The target was a polymorphic toxin type 30 domain-containing protein from Pseudomonadota, possibly just one domain of it: MNPYGYVHCPVGWLDPFGLACCPVSLSGNKITRADGSELIAIPENAKVRKLTPPEGYKGEYCYEYKWKNAEGNTTTVRIHGIDEIAPVGSNSSQGWVVRIIDEKKSMDVNSVYHPPGIFNTSSSNYNPSLINDVHIPIDKPTRFPGVP

The starting design was a 94-residue minibinder: WSMLAVARRLLKRTKDPDDRAYLESLIKRLREYYGEEESPEDRALAAIVEQFSDEEVAQVVRLIRQAIRAAGGESPDEDAAIIISVVEEAAARR

The two are predicted to dock like this:
């Protein structure tokens, strides 16, 4: 693996550490990393809700899925389009992202969970880099499971 | 846990009009998502908020606002989890 940003994905070709440039994809009920490994699967029983798009947005914007996992915790998968007011250069400002939340913790593309303290500027866990990492780039889905 | 009791207690203690408007909007979203019930855990945290100084309340409200924006969503359950985290950390520092 070339750690200096040799990149085959359509984004991040100028980033020497471009691991964030290779979006995940939603196919069927599975969100899959660029290398083909499964990040998460949305079960058939997940409760789906449609999110409100920004004013003037054309097309589908976002869906949120919630379910109880095998451990009894609530898992949320939220997929949404570009957030125009997110920080410049952030994953959210550049494209579609998925948020994966297990109970209170946010998951990154490597399946590592981070506490909500990463968002709190007065917490010892505060980390702007991790905030960006939990907004996982995703190719805009053409089909959402459970949505006609 | 909706965090409605906590949010309502913060609103009661908040004087800045912009922060008050924010909290009113947040309470509306939490209520629309969860309904009106306040859990015992929510009320326990609300009771802790009553012990905060006015300065601590103002700081907690600003931290909540910043953290919810950083999470990027207007998902009430994520917002509630952030409220819990901010309030519990503030309480632990006392």
């Amino acid at each position: 693996m070339n750690p200096y940003g040799y990149v085959h994905c359509p984004v991040g070709w100028l980033d020497p550490f471009g691991l964030a440039c290779c979006p995940v994809s939603l196919s069927g009920n599975k969100i899959t990393r660029a290398d083909g490994s499964e990040l998460i699967a949305i079960p058939e029983n997940a409760k789906v809700r449609k999110l409100t798009p920004p004013e003037g947005y054309k097309g589908e914007y976002c869906y949120e899925y919630k379910w109880k996992n095998a451990e009894g915790n609530t898992t949320t998968v939220r997929i949404h389009g570009i957030d125009e007011i997110a920080p410049v250069g952030s994953n959210s400002s550049q494209g579609w992202v998925v948020r994966i939340i297990d109970e209170k913790k946010s998951m990154d593309v490597n399946s590592v969970y981070h506490p909500p303290g990463i968002f709190n500027t007065s917490s010892s866990n505060y980390n702007p880099s991790l905030i960006n990492d939990v907004h996982i780039p995703i190719d805009k889905p053409t089909r959402f499971p459970g949505v006609p | 846990w909706s965090m409605l009791a906590v949010a309502r207690r913060l609103l009661k203690r908040t004087k800045d009009p912009d922060d008050r408007a924010y909290l009113e909007s947040l309470i509306k979203r939490l209520r629309e998502y969860y309904g009106e019930e306040e859990s015992p855990e929510d009320r326990a945290l609300a009771a802790i908020v009553e012990q905060f100084s006015d300065e601590e309340v103002a700081q907690v409200v600003r931290l909540i606002r910043q953290a919810i924006r950083a999470a990027g969503g207007e998902s009430p359950d994520e917002d509630a989890a952030i409220i819990i985290s901010v309030v519990e950390e503030a309480a632990a520092r006392r």

The binder met the target with its fourth and fifth helices and the loop between them. One part of the site ran from target Pro116 to Ser123, where the aromatic ring of Phe119 lay beside a string of small polar residues. Another part was rich in positive charge, supplied by target Lys66, Arg78, Arg99 and Lys104. Every structure and binding outcome here was predicted by computer, and none was measured. Each trial made one mutation in the incumbent, the best design up to that point.

The first trial changed binder Glu89 to His, and this variant of the incumbent was predicted to be a far weaker binder. On the fifth helix, the glutamate had rested against target Ser123 and formed a hydrogen bond with it. Histidine replaced a flexible acid with a bulkier, mostly neutral ring. The variant could not be placed reliably on the target, so there were no new contacts to interpret.

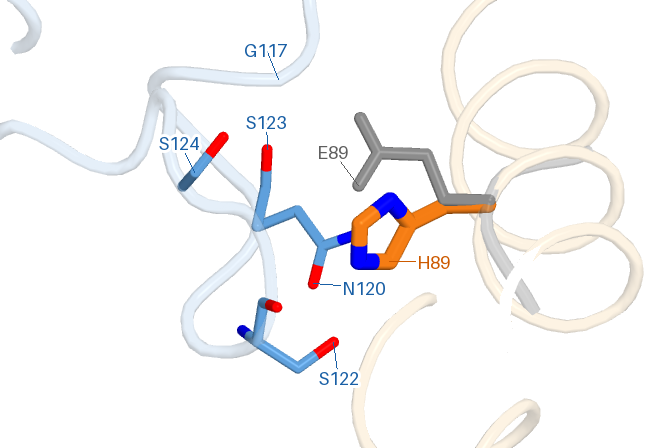
Binder Glu89 to His, overlaid on the earlier pose near target Ser122, Ser123 and Ser124, with the old side chain in gray, the new one in orange and target residues in blue. Dashes in these pictures mark polar contacts in a single prediction; the text follows the consensus of the predictions, so the two can differ.

Following the mutation of binder Val86 to Met, the modelled complex was far less stable. The valine, about a turn back along the same helix, had nestled against target Asn120. No trustworthy arrangement emerged for the methionine variant. One possibility is that the longer side chain needed more room than this spot offered.

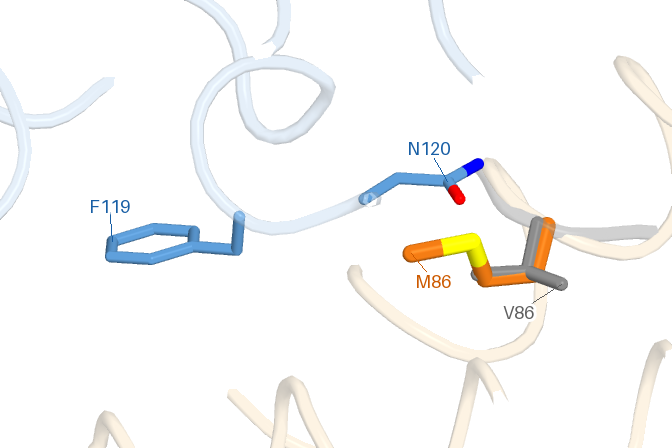
Binder Val86 to Met, superimposed on the earlier pose beside target Phe119 and Asn120.

With binder Pro76 changed to Glu, the predicted grip on the target was looser than before. The proline, at the start of the fifth helix, had only grazed target Arg49, whereas the glutamate formed a salt bridge with it. That gain did not explain the result. Proline often suits the first turn of a helix, and its rigidity may have been worth more than the added charge pair.

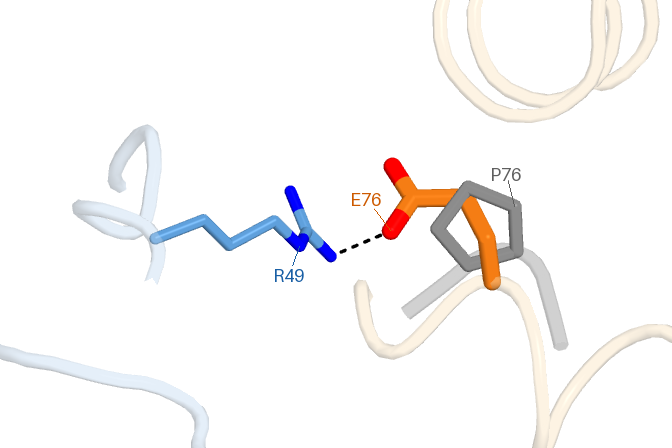
Binder Pro76 to Glu, shown with target Arg49.

As for binder Ile84 to Glu, the variant was predicted to bind more tightly. The isoleucine, on the fifth helix, had made only faint contact with target Lys104, and the glutamate turned this into a salt bridge. An acid probably suited the lysine's charged tip better than a hydrocarbon did. Although the backbone of binder Ala71 lost its hydrogen bond to target His135, the Glu84 variant became the incumbent.

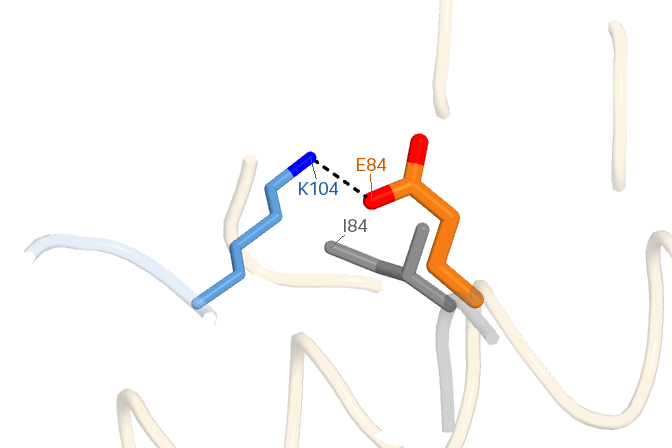
Binder Ile84 to Glu, shown with target Lys104.

Changing Ala67 to Asp in the incumbent gave what was computed to be a much weaker binder. This fourth-helix alanine had lain against target Phe119, and the aspartate variant had no dependable binding position. A methyl group sits comfortably on an aromatic ring, while a carboxylate is larger and costly to pull out of water, which could account for the loss.

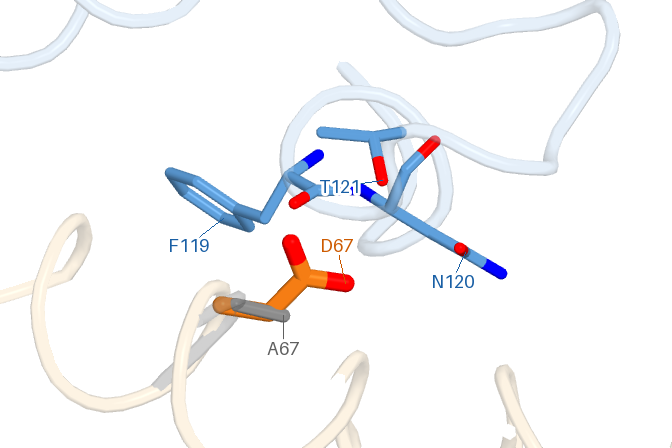
Binder Ala67 to Asp, overlaid on the earlier pose with target Phe119, Asn120 and Thr121.

After binder Leu63 was changed to Asp, the complex was predicted to be more stable. The leucine, a turn before Ala67 on the fourth helix, had leaned on target Ser122, and the aspartate formed a hydrogen bond with that serine. The contrast with the previous trial probably came from the surroundings: here aspartate faced a hydroxyl it could pair with, rather than a nonpolar ring. Asp63 was carried forward alongside Glu84.

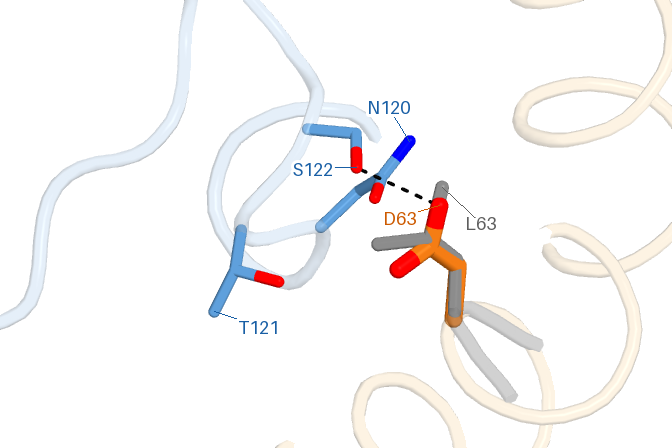
Binder Leu63 to Asp, beside target Asn120, Thr121 and Ser122.

Mutating binder Ser85 to Trp left the modelled hold on the target looser than before. The serine, on the fifth helix, had touched target Pro116, and the tryptophan spread across Pro115, Pro116 and Gly117. The wider contact gave no clear reason for the decline. Perhaps the large ring was awkward to accommodate where the helix ran close to the target.

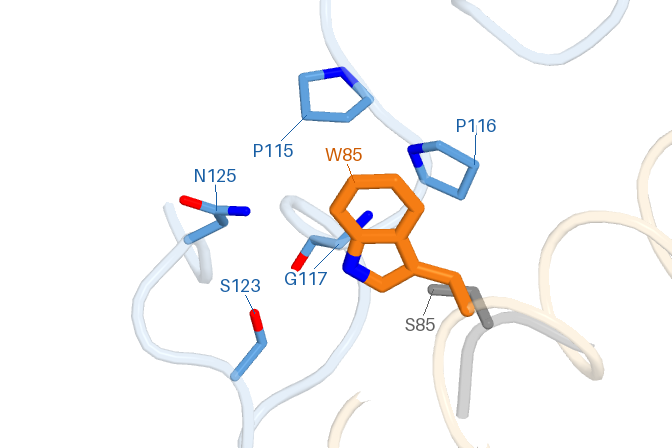
Binder Ser85 to Trp, with target Pro115, Pro116 and Gly117.

In the case of binder Asp63 to Ala, the prediction was for far looser binding. The hydrogen bond to target Ser122 disappeared, and the alanine only skimmed Asn120, Thr121 and Ser122. Taken with the original leucine, this suggested that position 63 benefited from a side chain long enough to reach the serine, and more so from one that could accept its hydrogen bond. Asp63 stayed.

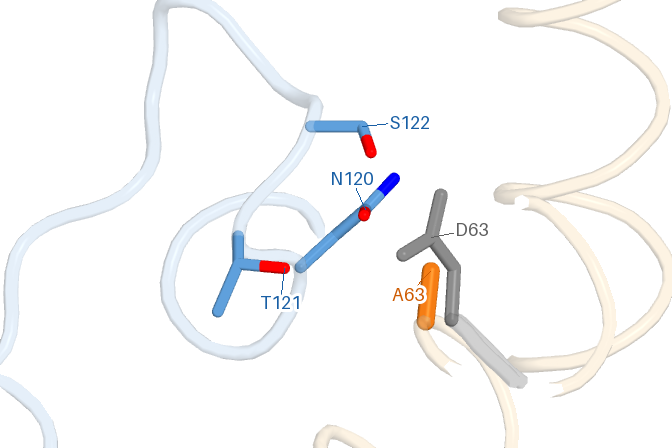
Binder Asp63 to Ala, near target Asn120, Thr121 and Ser122.

As a variant of the incumbent, Ala71 to Asp was expected to be a far weaker binder. At the end of the fourth helix, the alanine had pressed against target Phe119, while its backbone by this stage formed hydrogen bonds with target Arg78, Arg99 and His135. The variant's placement was too uncertain to read. Nearby arginines might seem to invite an acid, but the extra bulk and charge probably fitted poorly beside the ring, where the backbone itself came so close to the target.

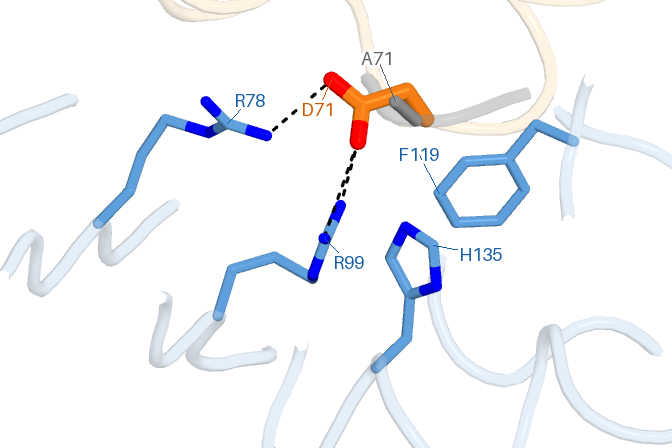
Binder Ala71 to Asp, among target Arg78, Arg99, Phe119 and His135.

Following the change of binder Glu74 to Ser, the computed complex was more stable. This loop glutamate had been well connected, lying against target Tyr61 and Arg78, with a salt bridge to Arg78 and a hydrogen bond to His80. The serine gave those up and instead bonded to target Arg49 through its backbone. The contacts alone did not explain the gain, though a smaller residue may have let the loop settle more comfortably. Ser74 joined Asp63 and Glu84 in the incumbent.

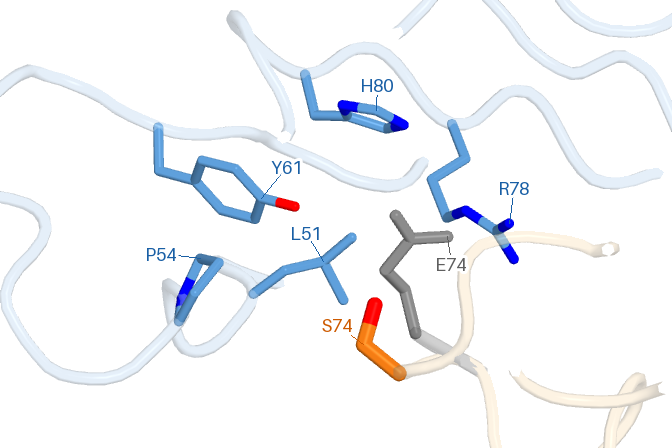
Binder Glu74 to Ser, with target Tyr61, Arg78 and His80.

Binder Glu89 to His was then tried on this newer background, and the variant's predicted grip was far looser than the incumbent's. This time the histidine could be placed: it lay against target Ser122 and Ser123, trading the hydrogen bond to Ser123 for one to the backbone of Ser122. Meanwhile, binder Gln66 lost its hydrogen bonds to the backbone of target Phe119 and Thr121. The ring may therefore have disturbed how the neighboring helix met the same stretch of target.

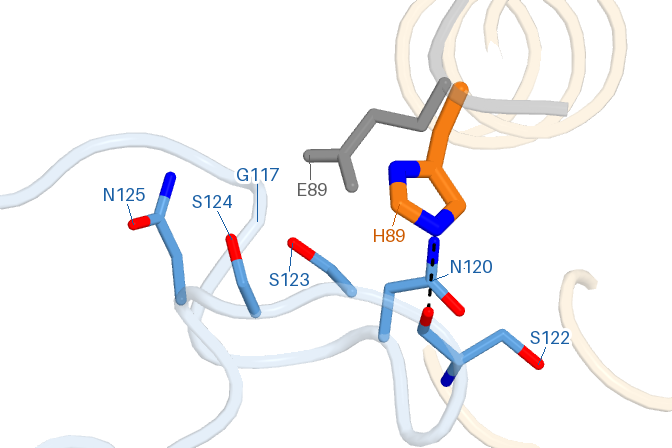
Binder Glu89 to His, near target Asn120, Ser122, Ser123 and Ser124.

When it came to binder Glu89 to Asp, the variant was predicted to bind about as well as the incumbent. The shorter acid no longer rested against target Ser123 but preserved the hydrogen bond to it. Set beside the histidine trials, this suggested that a carboxylate bonded to Ser123 mattered more than its exact reach. The incumbent kept Glu89.

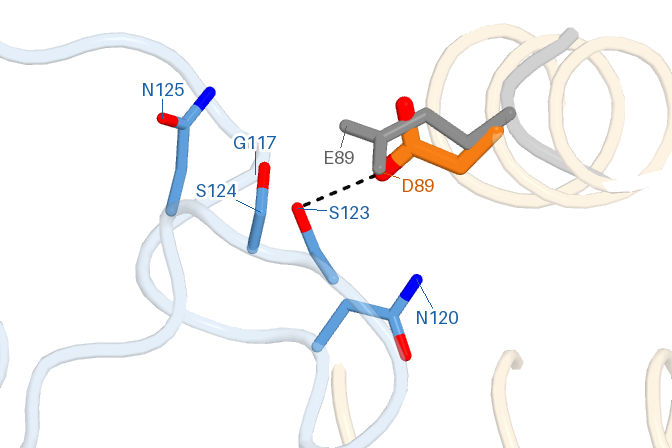
Binder Glu89 to Asp, near target Ser123, Ser124 and Asn125.

Changing the incumbent's Glu78 to Gln produced a weaker binder in the prediction. From the fifth helix, the glutamate had formed salt bridges with target Arg78 and Arg99 while lying against Ile101. Glutamine kept the Ile101 contact but lost the salt bridges, and binder Ser75 no longer rested on target Arg78. Because glutamine has nearly the same shape as glutamate, the missing charge was the likeliest cause.

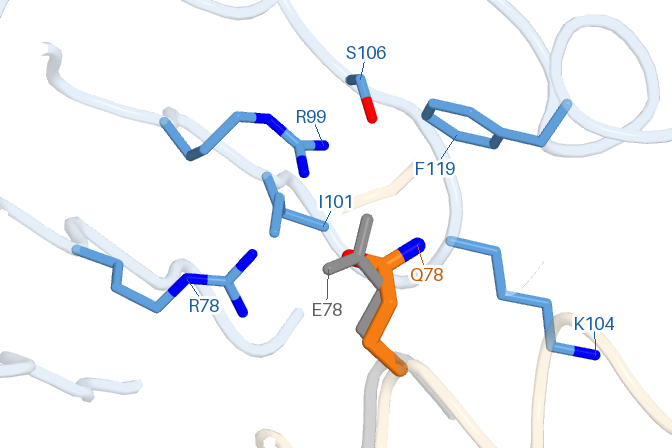
Binder Glu78 to Gln, with target Arg78, Arg99 and Ile101.

After the mutation of binder Ser74 to Gly, the modelled complex was about equally stable. Glycine made the same backbone hydrogen bond to target Arg49, so the serine hydroxyl appeared dispensable. That fitted the idea that this loop position preferred a small residue and worked through its main chain. Ser74 remained in place.

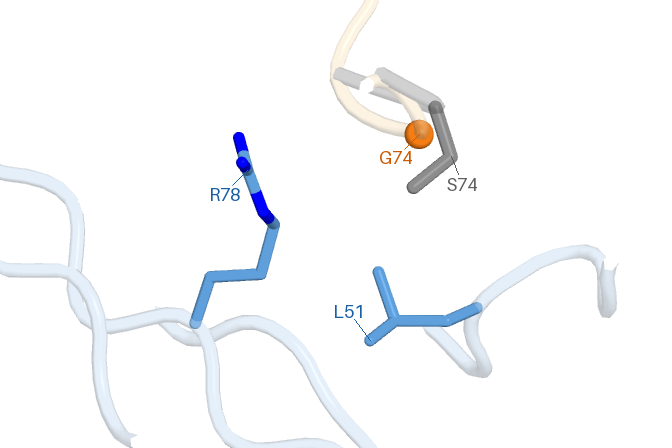
Binder Ser74 to Gly, beside target Leu51 and Arg78.

With binder Ala81 mutated to Ser, the expected hold on the target was looser than before. The alanine, on the fifth helix, had sat against target Lys104, which the serine hardly reached. Binder Gln66 also lost its hydrogen bond to the backbone of target Phe119. Lysine has a long hydrocarbon stem beneath its charge, and a methyl group may have suited that stem better than a hydroxyl did.

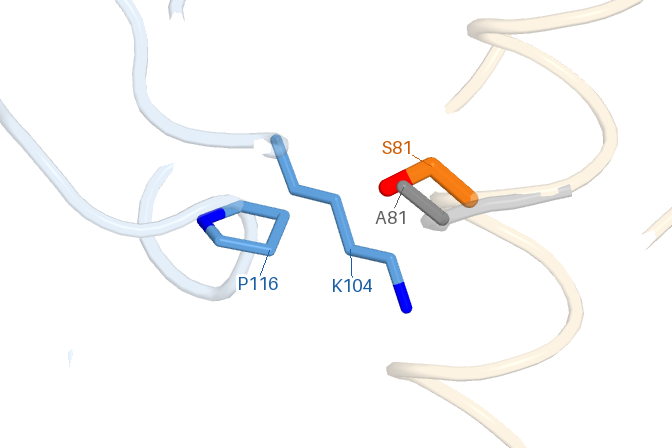
Binder Ala81 to Ser, with target Lys104 and Pro116.

The best design of the series carried Leu63 to Asp, Glu74 to Ser and Ile84 to Glu. It was predicted to bind far better than the starting design, and its interface was modelled with confidence. Its sequence was: WSMLAVARRLLKRTKDPDDRAYLESLIKRLREYYGEEESPEDRALAAIVEQFSDEEVAQVVRDIRQAIRAAGGSSPDEDAAIIESVVEEAAARR

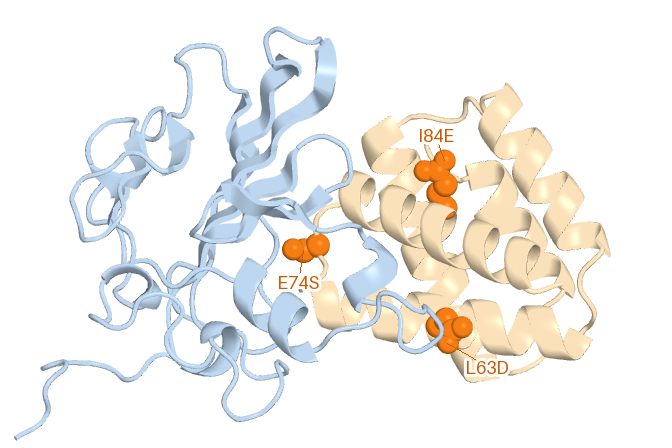
The whole final complex, with the target in pale blue, the binder in pale orange and the side chains that differ from the start as orange spheres.

Against this target, the predictions favored acids in specific places. Binder Glu78 paired with target Arg78 and Arg99, and binder Glu84 with target Lys104. Acids also suited the target's serines, with binder Asp63 at Ser122 and either Glu or Asp at binder position 89 facing Ser123. Binder Gln66 was never mutated, but it lost hydrogen bonds to the target backbone in variants with weaker predicted binding, so it seemed worth preserving.

Between these polar contacts, the predictions favored compact binder residues: alanine at 67 and 71 against target Phe119, alanine at 81 against Lys104, serine at 85 by Pro116 and valine at 86 by Asn120. Around the binder's loop, they preferred serine or glycine at 74 and proline at 76. The changes to avoid were charge beside target Phe119, extra bulk at binder positions 85 and 86, a hydroxyl at 81, and loss of the acid at 63, 78 or 89. Glutamate at 74 or 76 was also disfavored, even though it formed a salt bridge in each place.